# Antibody edits against a DUF222 domain-containing protein

Target, DUF222 domain-containing protein: MTLAADRELGTREFAMEDISTGVHASGFGQVGDGRSFSFHIERQQLVIEVYRPRLSGPVPVEDDVVAMATRKLTDIDLSDERSLSATVRDAVADAQRVSRATR

Starting design, VH then VL: VH: QVQLVESGGGVVQPGRSLRLSCAASGFTFSDYDMHWVRQAPGKGLEWVALIRKNEDKKYYSDSVKGRFTISRDNSKNTLYLQLKSLRPDDTAVYYCVGLNNLVFAPLTAHWGQGTLVTVSS VL: DIQMTQSPSSLSASIGDRVTITCRASRHDDEGLNWYQHKPGRAPKLLIYEASKLQAGVPSRFSGSGSGTDFTFTISSLQPEDFATYYCQQEEFSSWAFGGGTKVDIK

Structure prediction before any mutation:
């Protein structure tokens, strides 16, 4: 079992900068250590992507992804901004490192 | 309390097969990516293979690709390495390594004590 | 396909000496670099992750620095328990690459 402290964002300044609720929920934000994240709905899952601090271009691309998390939609109230935001924060803290070859 | 214990090593002739096992305890095995790393006598550490926690994706070094198969059984908390078509240069201590890859947490790496595989004629 | 060039391959030093080991990656990568200590008969031990972050329980005499392709590992004041082989390691494309190792012998 991963210890709860190992999943925490610590003192990082998590900030949701944009959030859209509903069946096509999406958004993006910052972790405060130079890394950013986005989320969207794909194949009936909430998908979170965490990006490297130095993006390859003006917007994040697939090669910028350094970590990912997913959540089942059955556990999320997509219409409630507070609930969606809390789920996204929790998922970002639980994001797992990925390699470029597995993207 | 965390433990990784390798087994299945031994002396075999070239061209033969072995199956290594790694029993895990003291942590949630299914949350971890699992690796095999080996060290030939007098040599440094060499990465061998990876199996991911969630997608069962498998990756191999070029030196073993096509000959070795990594697998896992999460219900038994066990990692496996099937070694086929063994060569003398596969002689090494084989280590099991567990990695919890949370990007915002300190890297956690657990290593076993290793099991010796000797391939000689 | 990262290749790690680690130097020196061995060194001898006295207790209290400052020891420096270098590692060069063949490709720039900002995913960080790890340093391991390996003593005979024991499993390797992670000391430094993400180039410069000290693992919990590791004495502060160990440190790491560098970015991009050039990385340095330092023991500020060598102790008798520090004789070991040290390895740099980096992950890219779902594979690991280790440096060749540096054996540190205590005079």
């Amino acid at each position: 079992m991963t210890l709860a402290a190992d999943r925490e964002l610590g003192t990082r300044e998590f900030a949701m900068e944009d959030i859209s609720t509903g069946v096509h929920a999406s958004g993006f934000g910052q972790v405060g250590d130079g890394r950013s994240f986005s989320f969207h709905i794909e194949r009936q899952q909430l998908v979170i992507e965490v990006y490297r601090p130095r993006l390859s271009g003006p917007v994040p691309v697939e090669d910028d992804v350094v970590a990912m998390a997913t959540r089942k939609l059955t556990d999320i109230d997509l219409s409630d901004e507070r609930s969606l935001s809390a789920t996204v924060r929790d998922a970002v803290a639980d994001a797992q490192r990925v390699s470029r070859a597995t993207r | 309390q965390v433990q990784l214990v390798e087994s299945g090593g031994g002396v075999v002739q070239p061209g033969r097969s072995l199956r290594l096992s790694c029993a895990a305890s003291g942590f949630t095995f299914s949350d971890y990516d699992m690796h095999w790393v080996r060290q030939a006598p007098g040599k440094g550490l060499e990465w061998v293979a990876l199996i991911r926690k969630n997608e069962d994706k498998k990756y191999y070094s070029d030196s073993v690709k096509g000959r070795f198969t990594i697998s896992r059984d999460n219900s038994k908390n066990t990692l496996y390495l099937q070694l086929k078509s063994l060569r003398p240069d596969d002689t090494a201590v084989y280590y099991c390594v567990g990695l919890n890859n949370l990007v915002f947490a300190p890297l956690t790496a657990h290593w076993g004590q290793g099991t010796l595989v000797t391939v000689s004629s | 396909d990262i290749q790690m060039t680690q130097s020196p391959s061995s060194l001898s030093a006295s207790i209290g000496d400052r020891v420096t080991i270098t590692c060069r990656a063949s490709r720039h990568d900002d995913e960080g670099l790890n340093w391991y200590q390996h003593k005979p008969g024991r499993a390797p031990k992670l000391l430094i992750y993400e180039a410069s972050k000290l693992q919990a329980g590791v004495p502060s005499r160990f440190s790491g620095s560098g970015s991009g392709t050039d990385f340095t590992f330092t023991i500020s004041s060598l102790q008798p328990e520090d004789f070991a082989t040290y390895y740099c390691q980096q992950e890219e494309f779902s594979s690991w690459a280790f440096g060749g190792g540096t054996k540190v012998d205590i005079k």

Every structure and every binding outcome here is computed; nothing was measured in a laboratory.

## VH Tyr59Ser

What happens when Tyr59 in CDR-H2 of VH (residues are numbered straight along each chain) becomes the much smaller Ser?

Prediction: Tyr59Ser leaves binding about the same, so the starting design remains the template. The model cannot place either version on the target with confidence, so there are no reliable contacts to compare. The edit removes an aromatic ring, but its effect at the interface cannot be read.

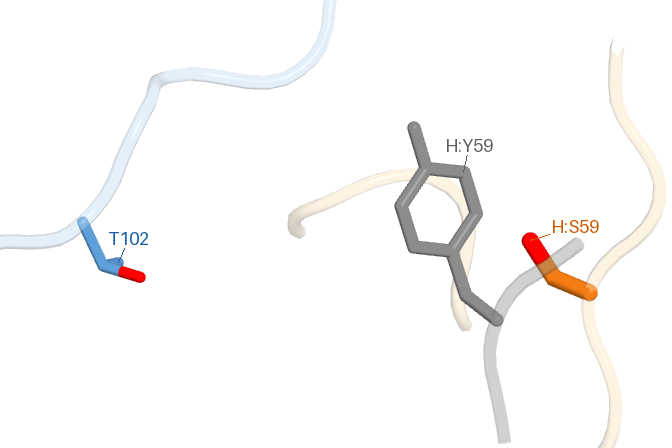
Close-up of VH Tyr59Ser near target Thr102, with the old side chain in gray, the new one in orange and the target residue in blue. In every panel, a dashed line is a polar contact in that particular model; a bond that most other predictions lack is treated as absent in the text.

## VH Asn100Gly/Ala105Met

Two edits now fall in CDR-H3 of VH: Asn100 loses its side chain, and Ala105 gains a long, flexible one. Does the pair change binding?

Prediction: Asn100Gly/Ala105Met makes no clear difference, and the template stays as it was. Neither residue has a dependable position against the target before or after. The level result belongs to the pair; it could hide two small effects that cancel.

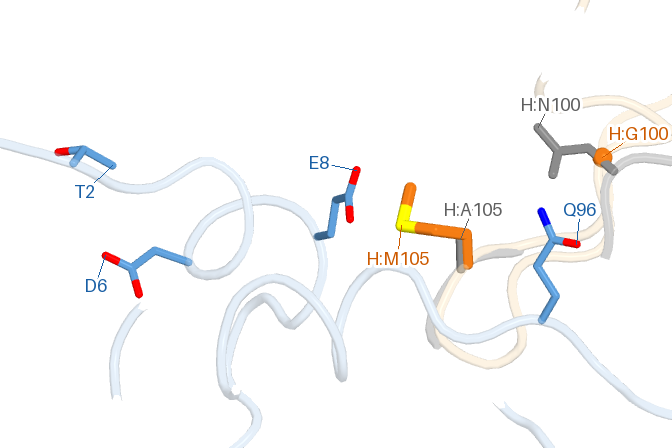
Close-up of VH Asn100Gly and Ala105Met, with target Thr2, Asp6, Glu8 and Gln96.

## VL Glu31Asp/Phe93Tyr

In VL, Glu31 of CDR-L1 is shortened to Asp, keeping its negative charge, while Phe93 of CDR-L3 gains a hydroxyl as Tyr. How does this design compare?

Prediction: Glu31Asp/Phe93Tyr is a predicted binder on a par with the template, which is kept. Both edits are conservative, which may be why little changes, but with no trustworthy placement of either design the contacts cannot confirm it.

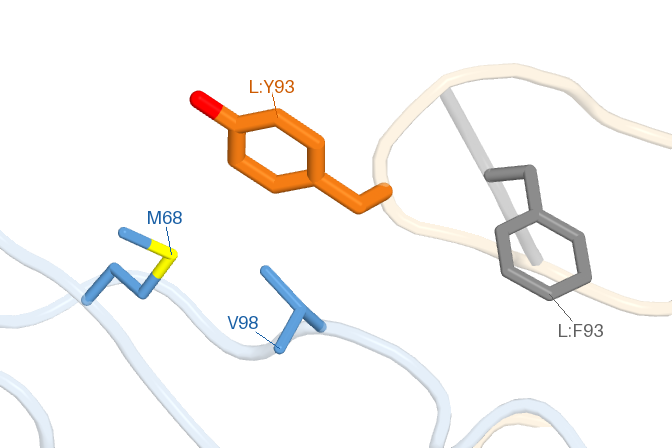
Close-up of VL Phe93Tyr, with the old binder laid onto the new pose and target Met68 and Val98 drawn.

## VH Phe104Glu

Phe104 sits in CDR-H3 of VH. What if this large aromatic side chain is replaced by a negatively charged one?

Prediction: Phe104Glu is predicted to weaken binding, and the template is retained. As a single edit, it carries the result alone. The likely reason is that position 104 favors an aromatic over a charge, though neither design has a settled pose that would show what Phe104 meets.

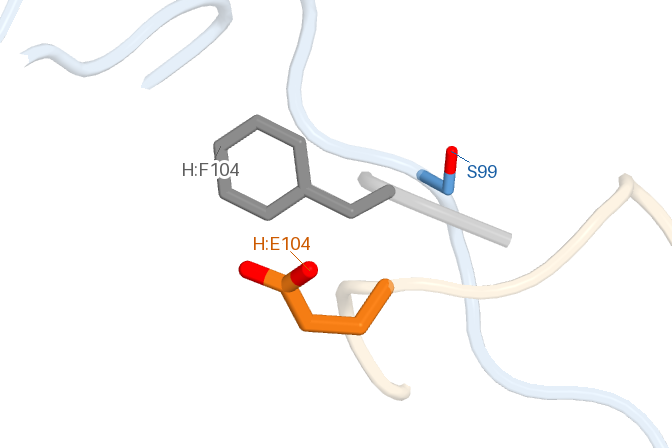
Close-up of VH Phe104Glu, with the old binder laid onto the new pose and target Ser99 drawn.

## VH Tyr59Thr/Leu102Asp

Tyr59 in CDR-H2 becomes the small, polar Thr, and Leu102 in CDR-H3 becomes the acidic Asp. Can VH accept both?

Prediction: Tyr59Thr/Leu102Asp is a poorer predicted binder than the template, which stands. The modelled contacts are too uncertain to explain the loss, and the pair does not show which edit is responsible. Swapping Tyr59 for the similarly small Ser made no difference on its own, but that does not clear Thr.

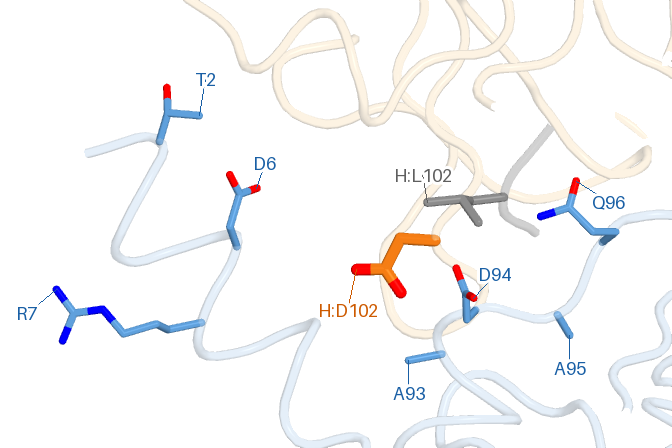
Close-up of VH Leu102Asp, with target Thr2, Asp6, Arg7, Ala93, Asp94, Ala95 and Gln96.

## VH Tyr59Arg/Asn101Phe

Here CDR-H2 gains a positive charge at position 59, and CDR-H3 trades the polar Asn101 for an aromatic Phe. What does the design gain or lose?

Prediction: Tyr59Arg/Asn101Phe is predicted to impair binding, so the template is unchanged. Again the model gives no firm placement for either residue. The loss cannot be divided between the added charge and the lost polar group.

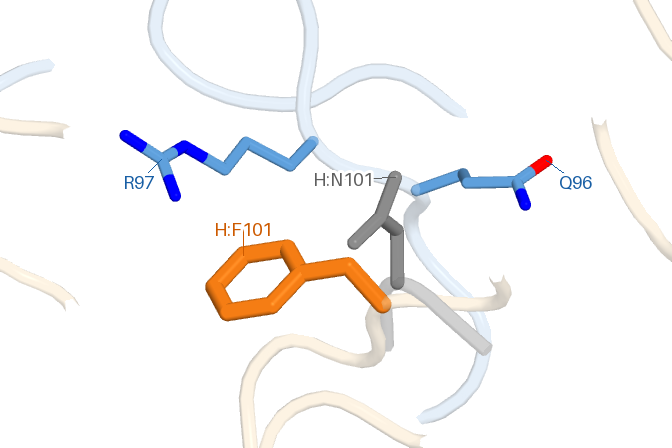
Close-up of VH Asn101Phe, with target Gln96 and Arg97.

## VL Glu91Ile

Glu91 lies in CDR-L3 of VL. What follows from exchanging this acid for a greasy, branched Ile?

Prediction: Glu91Ile is predicted to strengthen binding by a large margin, and this design becomes the template. The old residue has no reliable contacts, whereas Ile91 has a modelled place, lightly touching target Arg97 and Ser99. Those slight contacts do not explain so large a gain. Charge does not explain it either, since an acid near an arginine would normally look favorable.

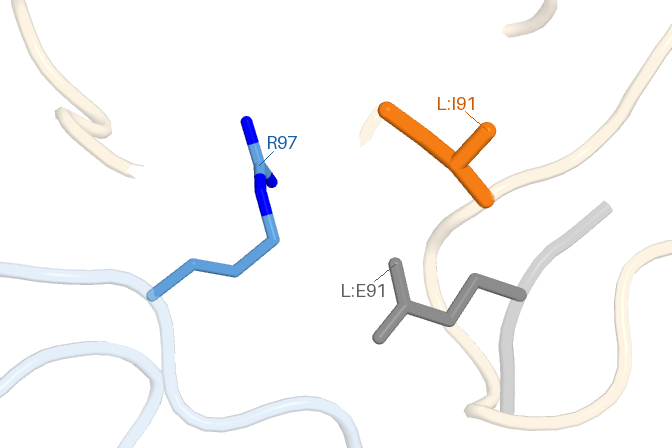
Close-up of VL Glu91Ile, with target Arg97.

## VL Ile91Gln/Glu92Asn

Now two neighbors in CDR-L3 turn polar and uncharged: Ile91 becomes Gln, and Glu92 becomes Asn. Does the new template tolerate this?

Prediction: Ile91Gln/Glu92Asn is predicted to weaken binding, and the template keeps Ile91 and Glu92. In the template, Glu92 forms a salt bridge with target Arg100, lies against it and pairs with it backbone to backbone. Asn92 instead hydrogen-bonds to target Ser99, while Gln91 keeps only the light contacts Ile91 had. A plausible reason is the lost negative charge opposite Arg100. The pose also shifts, with VH Lys53 exchanging a hydrogen bond to Gln96 for a salt bridge with Asp94, so the cause remains shared.

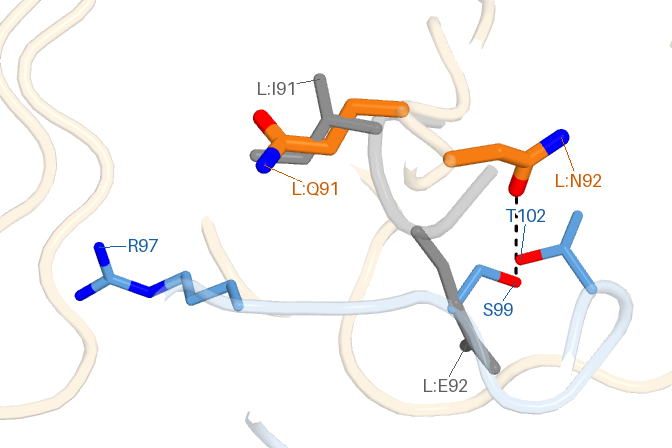
Close-up of VL Ile91Gln and Glu92Asn, with the old binder laid onto the new pose and target Arg97, Ser99 and Thr102 drawn.

## VH Leu102Phe/Phe104Met

In CDR-H3, Leu102 becomes aromatic while Phe104 gives up its ring for a flexible Met. Can the loop absorb the exchange?

Prediction: Leu102Phe/Phe104Met is a far poorer predicted binder, and the template is kept. Before the edits, Leu102 rests against target Asp94, and Phe104 is in contact with Leu9, Arg12, Val31, Arg35, Val50 and Val92. Afterward neither residue has a dependable placement. Losing the ring at 104 may contribute, but the two edits are not separated.

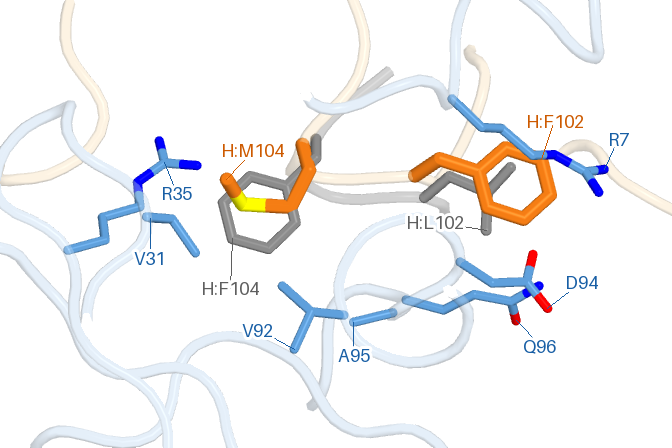
Close-up of VH Leu102Phe and Phe104Met, with target Arg7, Val31, Arg35, Val92, Asp94, Ala95 and Gln96.

## VL Asp30Glu/Glu31Asp

Suppose two adjacent acids in CDR-L1 of VL trade identities, leaving the total charge unchanged. Is their order important?

Prediction: Asp30Glu/Glu31Asp is predicted to impair binding, and the template's order is preserved. There, Asp30 forms a salt bridge with target Arg52 and sits against Pro53, while Glu31 forms one with Arg97. After the swap, Glu30 bridges Arg52 and Arg100, but Asp31 only grazes Arg100. Charge alone therefore cannot account for the loss; the different side-chain lengths may. The pose shifts as well, and VL His28 loses its contact with target Arg54.

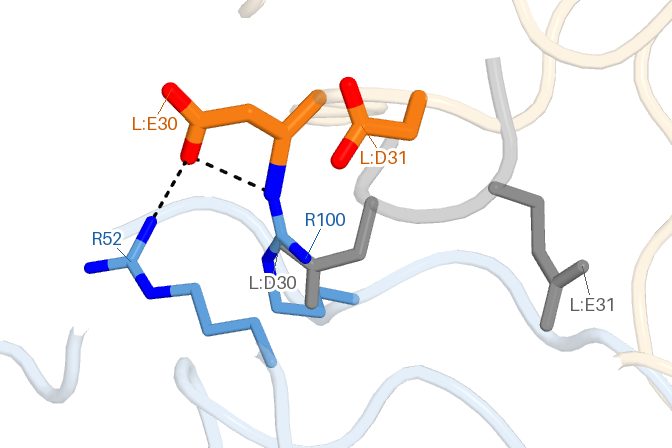
Close-up of VL Asp30Glu and Glu31Asp, with the old binder laid onto the new pose and target Arg52 and Arg100 drawn.

## VH Leu102Pro/VL Ser94Tyr

This design edits both chains: Leu102 in CDR-H3 becomes Pro, and Ser94 in CDR-L3 becomes the bulky Tyr. What is the combined effect?

Prediction: Leu102Pro/Ser94Tyr is predicted to weaken binding greatly, so the template remains. Tyr94 keeps the backbone pairing with target Arg100 and adds contacts with Ser99, Arg100 and Ala101. Pro102, however, gives up Leu102's contact with Asp94 for faint ones with Ala95, Gln96 and Arg97. VH Phe104 also loses contact with Arg35 and Val50. Proline's rigidity may disturb the loop, but the pair leaves that unproven.

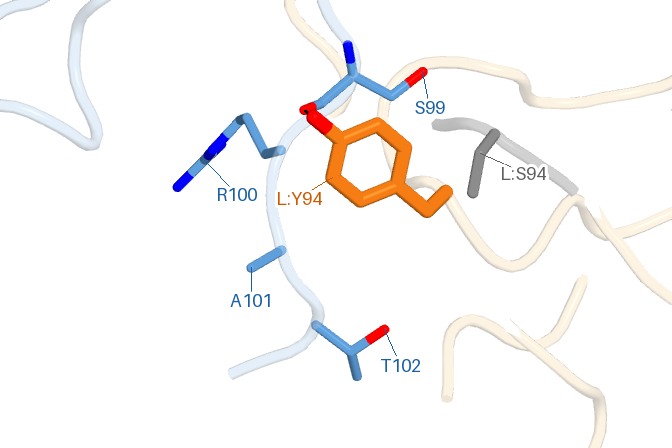
Close-up of VL Ser94Tyr, with target Ser99, Arg100, Ala101 and Thr102.

## VH Val103Trp

Val103 is a compact, greasy residue in CDR-H3. Is there room for Trp, the largest side chain?

Prediction: Val103Trp is a much poorer predicted binder, and Val103 stays in the template. Val103 touches target Ala67, Ala95 and Arg97, and its backbone pairs with that of Ala95. With Trp, the model no longer settles on a placement. This single edit suggests that Trp is simply too large for the site.

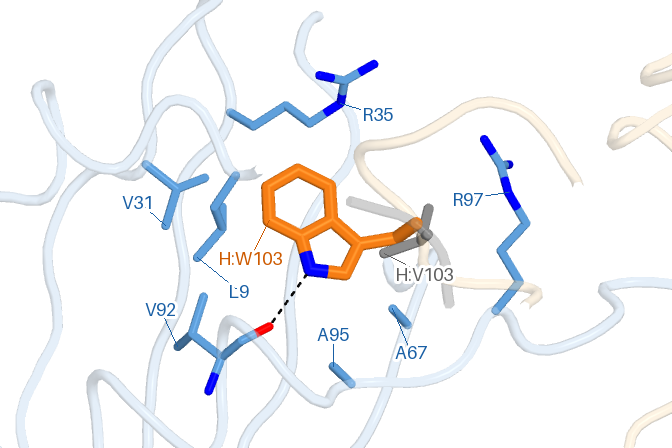
Close-up of VH Val103Trp, with target Leu9, Val31, Arg35, Ala67, Val92, Ala95 and Arg97.

## VH Leu102Ile/Phe104Tyr

Both edits here are mild: Leu102 changes to the similar Ile, and Phe104 keeps its ring but gains a hydroxyl as Tyr. Do such small steps matter?

Prediction: Leu102Ile/Phe104Tyr is predicted to improve binding, and it becomes the template. Ile102 keeps the contact with target Asp94. Tyr104 gives up contacts with Arg12, Val50 and Val92, but stays against Leu9, Val31 and Arg35, reaches Asp33, and hydrogen-bonds to Asp33 and Arg35. That added polar group probably helps, though Ile102 may share in the gain. VL Glu31 also acquires a salt bridge with Arg35.

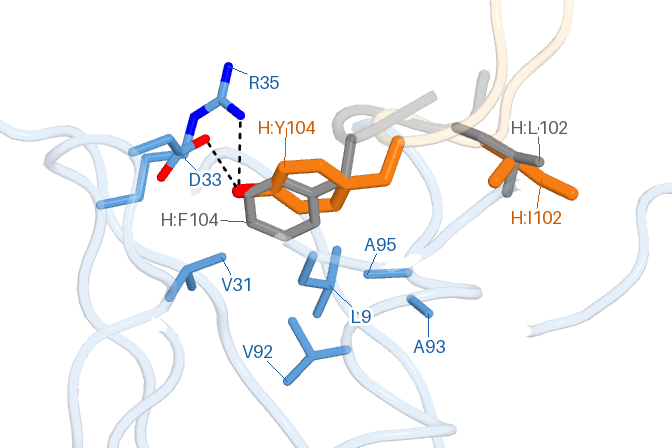
Close-up of VH Leu102Ile and Phe104Tyr, with target Leu9, Val31, Asp33, Arg35, Val92, Ala93 and Ala95.

## VH Arg52Lys/VL Asp30Glu

Each edit keeps its charge: Arg52 in CDR-H2 becomes Lys, and Asp30 in CDR-L1 becomes Glu. Is charge enough?

Prediction: Arg52Lys/Asp30Glu is predicted to impair binding severely, and the template is not replaced. VH Arg52 had a side-chain hydrogen bond to the backbone of target Ser99, and VL Asp30 had salt bridges with target Arg52 and Arg54. Neither replacement holds a lasting contact. Matching charge evidently does not preserve these interactions, so side-chain size or shape may matter, but the damage cannot be assigned to one chain.

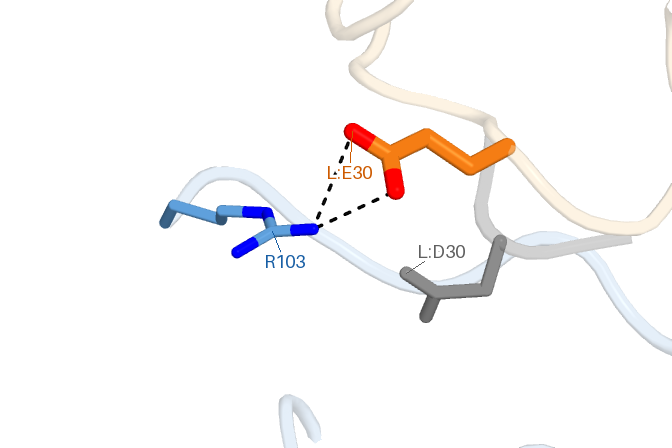
Close-up of VL Asp30Glu, with the old binder laid onto the new pose and target Arg103 drawn.

## VH Asn100Trp/Tyr104Trp

What if CDR-H3 receives two Trp residues, one for the polar Asn100 and one for Tyr104?

Prediction: Asn100Trp/Tyr104Trp is a far poorer predicted binder, leaving the template in place. Trp104 touches more of the target, including Arg12, Val50, Val92 and Ala93, but loses Tyr104's hydrogen bonds to Asp33 and Arg35. Trp100 makes only faint contacts, and Asn100's backbone hydrogen bond to Arg97 disappears. The pose moves too, costing VH Arg52 and Lys53 their hydrogen bonds. Extra bulk may be a poor trade for those polar contacts, though the pair blurs the cause.

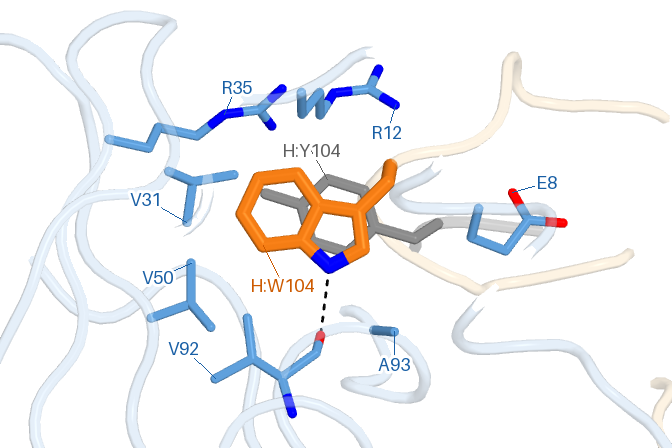
Close-up of VH Tyr104Trp, with target Glu8, Arg12, Val31, Arg35, Val50, Val92 and Ala93.

## VH Val103Asn/Leu107Glu

Two greasy CDR-H3 residues become polar or charged: Val103 turns into Asn, and Leu107 into Glu. How does the loop respond?

Prediction: Val103Asn/Leu107Glu is predicted to weaken binding sharply, so the template keeps both original residues. Val103 had been in contact with target Ala67 and Arg97 and paired with the backbone of Ala95; Leu107 only brushed Arg97. Neither new residue is placed with confidence. Asn103 may be too polar for a site next to Ala67, but Glu107 could also be at fault.

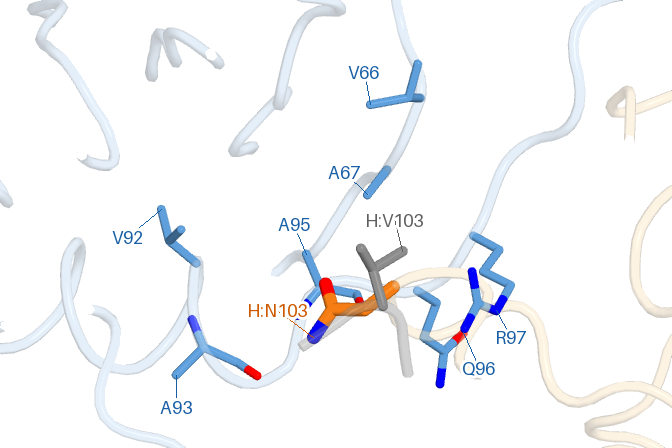
Close-up of VH Val103Asn, with the variant laid onto the earlier design's pose and target Val66, Ala67, Val92, Ala93, Ala95, Gln96 and Arg97 drawn.

## VH Ile102Arg/Tyr104Phe

In this CDR-H3 pair, Ile102 takes on a positive charge, and Tyr104 loses its hydroxyl. Could new charge pairs make up for that?

Prediction: Ile102Arg/Tyr104Phe is predicted to impair binding greatly, and the template persists. Arg102 does form salt bridges with target Glu8 and Asp94, but it also lies close to the like-charged Arg7. Phe104 touches more greasy residues, yet its hydrogen bonds to Asp33 and Arg35 are gone. Their loss may weigh against the design, but the contacts gained elsewhere leave its size unexplained.

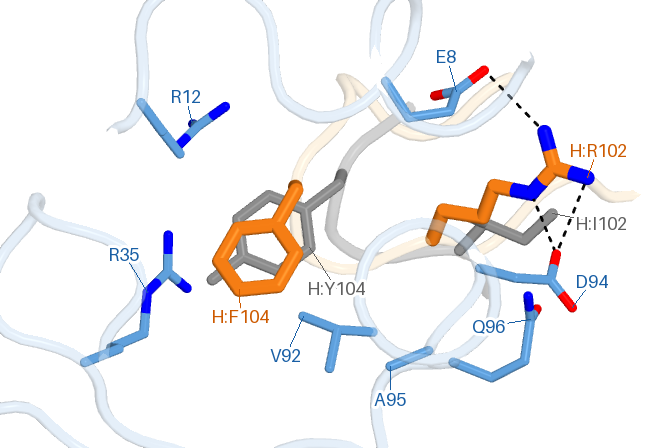
Close-up of VH Ile102Arg and Tyr104Phe, with target Glu8, Arg12, Arg35, Val92, Asp94, Ala95 and Gln96.

## VH Lys53Tyr/Val103Leu

Finally, Lys53 in CDR-H2 exchanges its charge for an aromatic ring, and Val103 in CDR-H3 grows slightly into Leu. Where does this leave binding?

Prediction: Lys53Tyr/Val103Leu is a better predicted binder and becomes the template. Tyr53 retains the hydrogen bond to target Gln96 and adds contact with its side. Leu103 keeps Val103's contacts and backbone pairing, and also reaches Arg35. The added contact surface may outweigh two losses: VH Arg52's hydrogen bond to the backbone of Ser99 and Tyr104's contact with Arg35. The edits share the credit.

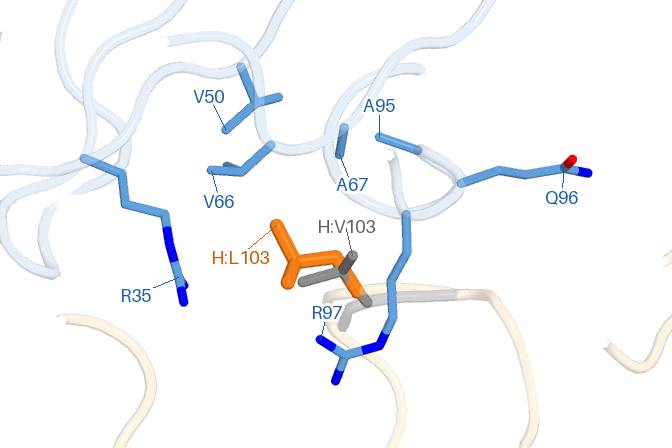
Close-up of VH Val103Leu, with target Arg35, Val50, Val66, Ala67, Ala95, Gln96 and Arg97.

## Which design is best overall?

Prediction: the last one is. It combines VL Glu91Ile with VH Lys53Tyr, Leu102Ile, Val103Leu and Phe104Tyr, and is predicted to bind far more strongly than the starting design. Unlike the start, it has a confidently modelled interface.

Best design, VH then VL: VH: QVQLVESGGGVVQPGRSLRLSCAASGFTFSDYDMHWVRQAPGKGLEWVALIRYNEDKKYYSDSVKGRFTISRDNSKNTLYLQLKSLRPDDTAVYYCVGLNNILYAPLTAHWGQGTLVTVSS VL: DIQMTQSPSSLSASIGDRVTITCRASRHDDEGLNWYQHKPGRAPKLLIYEASKLQAGVPSRFSGSGSGTDFTFTISSLQPEDFATYYCQQIEFSSWAFGGGTKVDIK

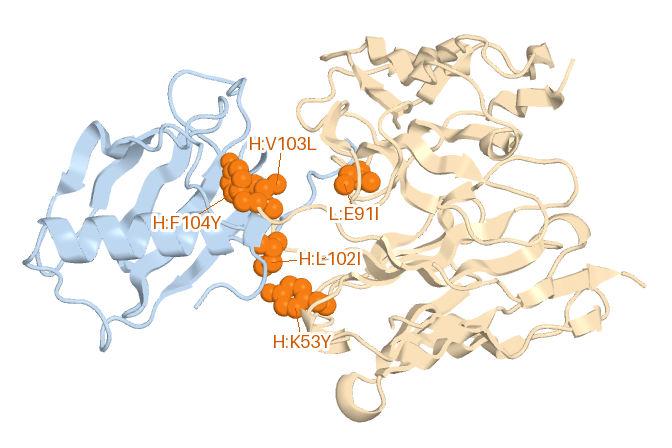
The whole final complex, with the target in pale blue, the binder in pale orange and the side chains that differ from the start as orange spheres.

## What does this target want from a binder?

The predictions favor a CDR-H3 of VH that is greasy at its center and selectively polar. Position 104 favors Tyr, whose ring meets target Leu9, Val31 and Val92 while it hydrogen-bonds to Asp33 and Arg35. Glu is disfavored there on its own evidence; Met, Trp and a return to Phe appear only in poorer pairs. Position 103 favors a modest greasy side chain, Val or Leu, beside Ala67 and Arg97. Trp is clearly disfavored, and Asn is doubtful. At 102, Ile belongs to the best design, while Asp, Phe, Pro and Arg all occur in losing pairs.

In CDR-H2, Tyr53 suits Gln96, though its benefit is not isolated from Leu103's. Keeping Arg52 is the cautious choice, since Lys was tried only alongside another edit.

VL faces a target surface rich in arginine, and well-placed acids appear to suit it: Asp30 toward Arg52 and Arg54, Glu31 toward Arg35 and Arg97, and Glu92 toward Arg100. Their lengths do not look interchangeable, although every test of these positions involved a second edit. An acid is not welcome everywhere, however: replacing Glu91 with Ile gives the clearest predicted gain, for reasons the contacts do not reveal.

The predictions therefore advise against oversized residues at 103, a negative charge at 104, and casual swaps among the VL acids. They also caution against judging a design by its number of contacts, because several variants gain contacts and are still predicted to bind less well.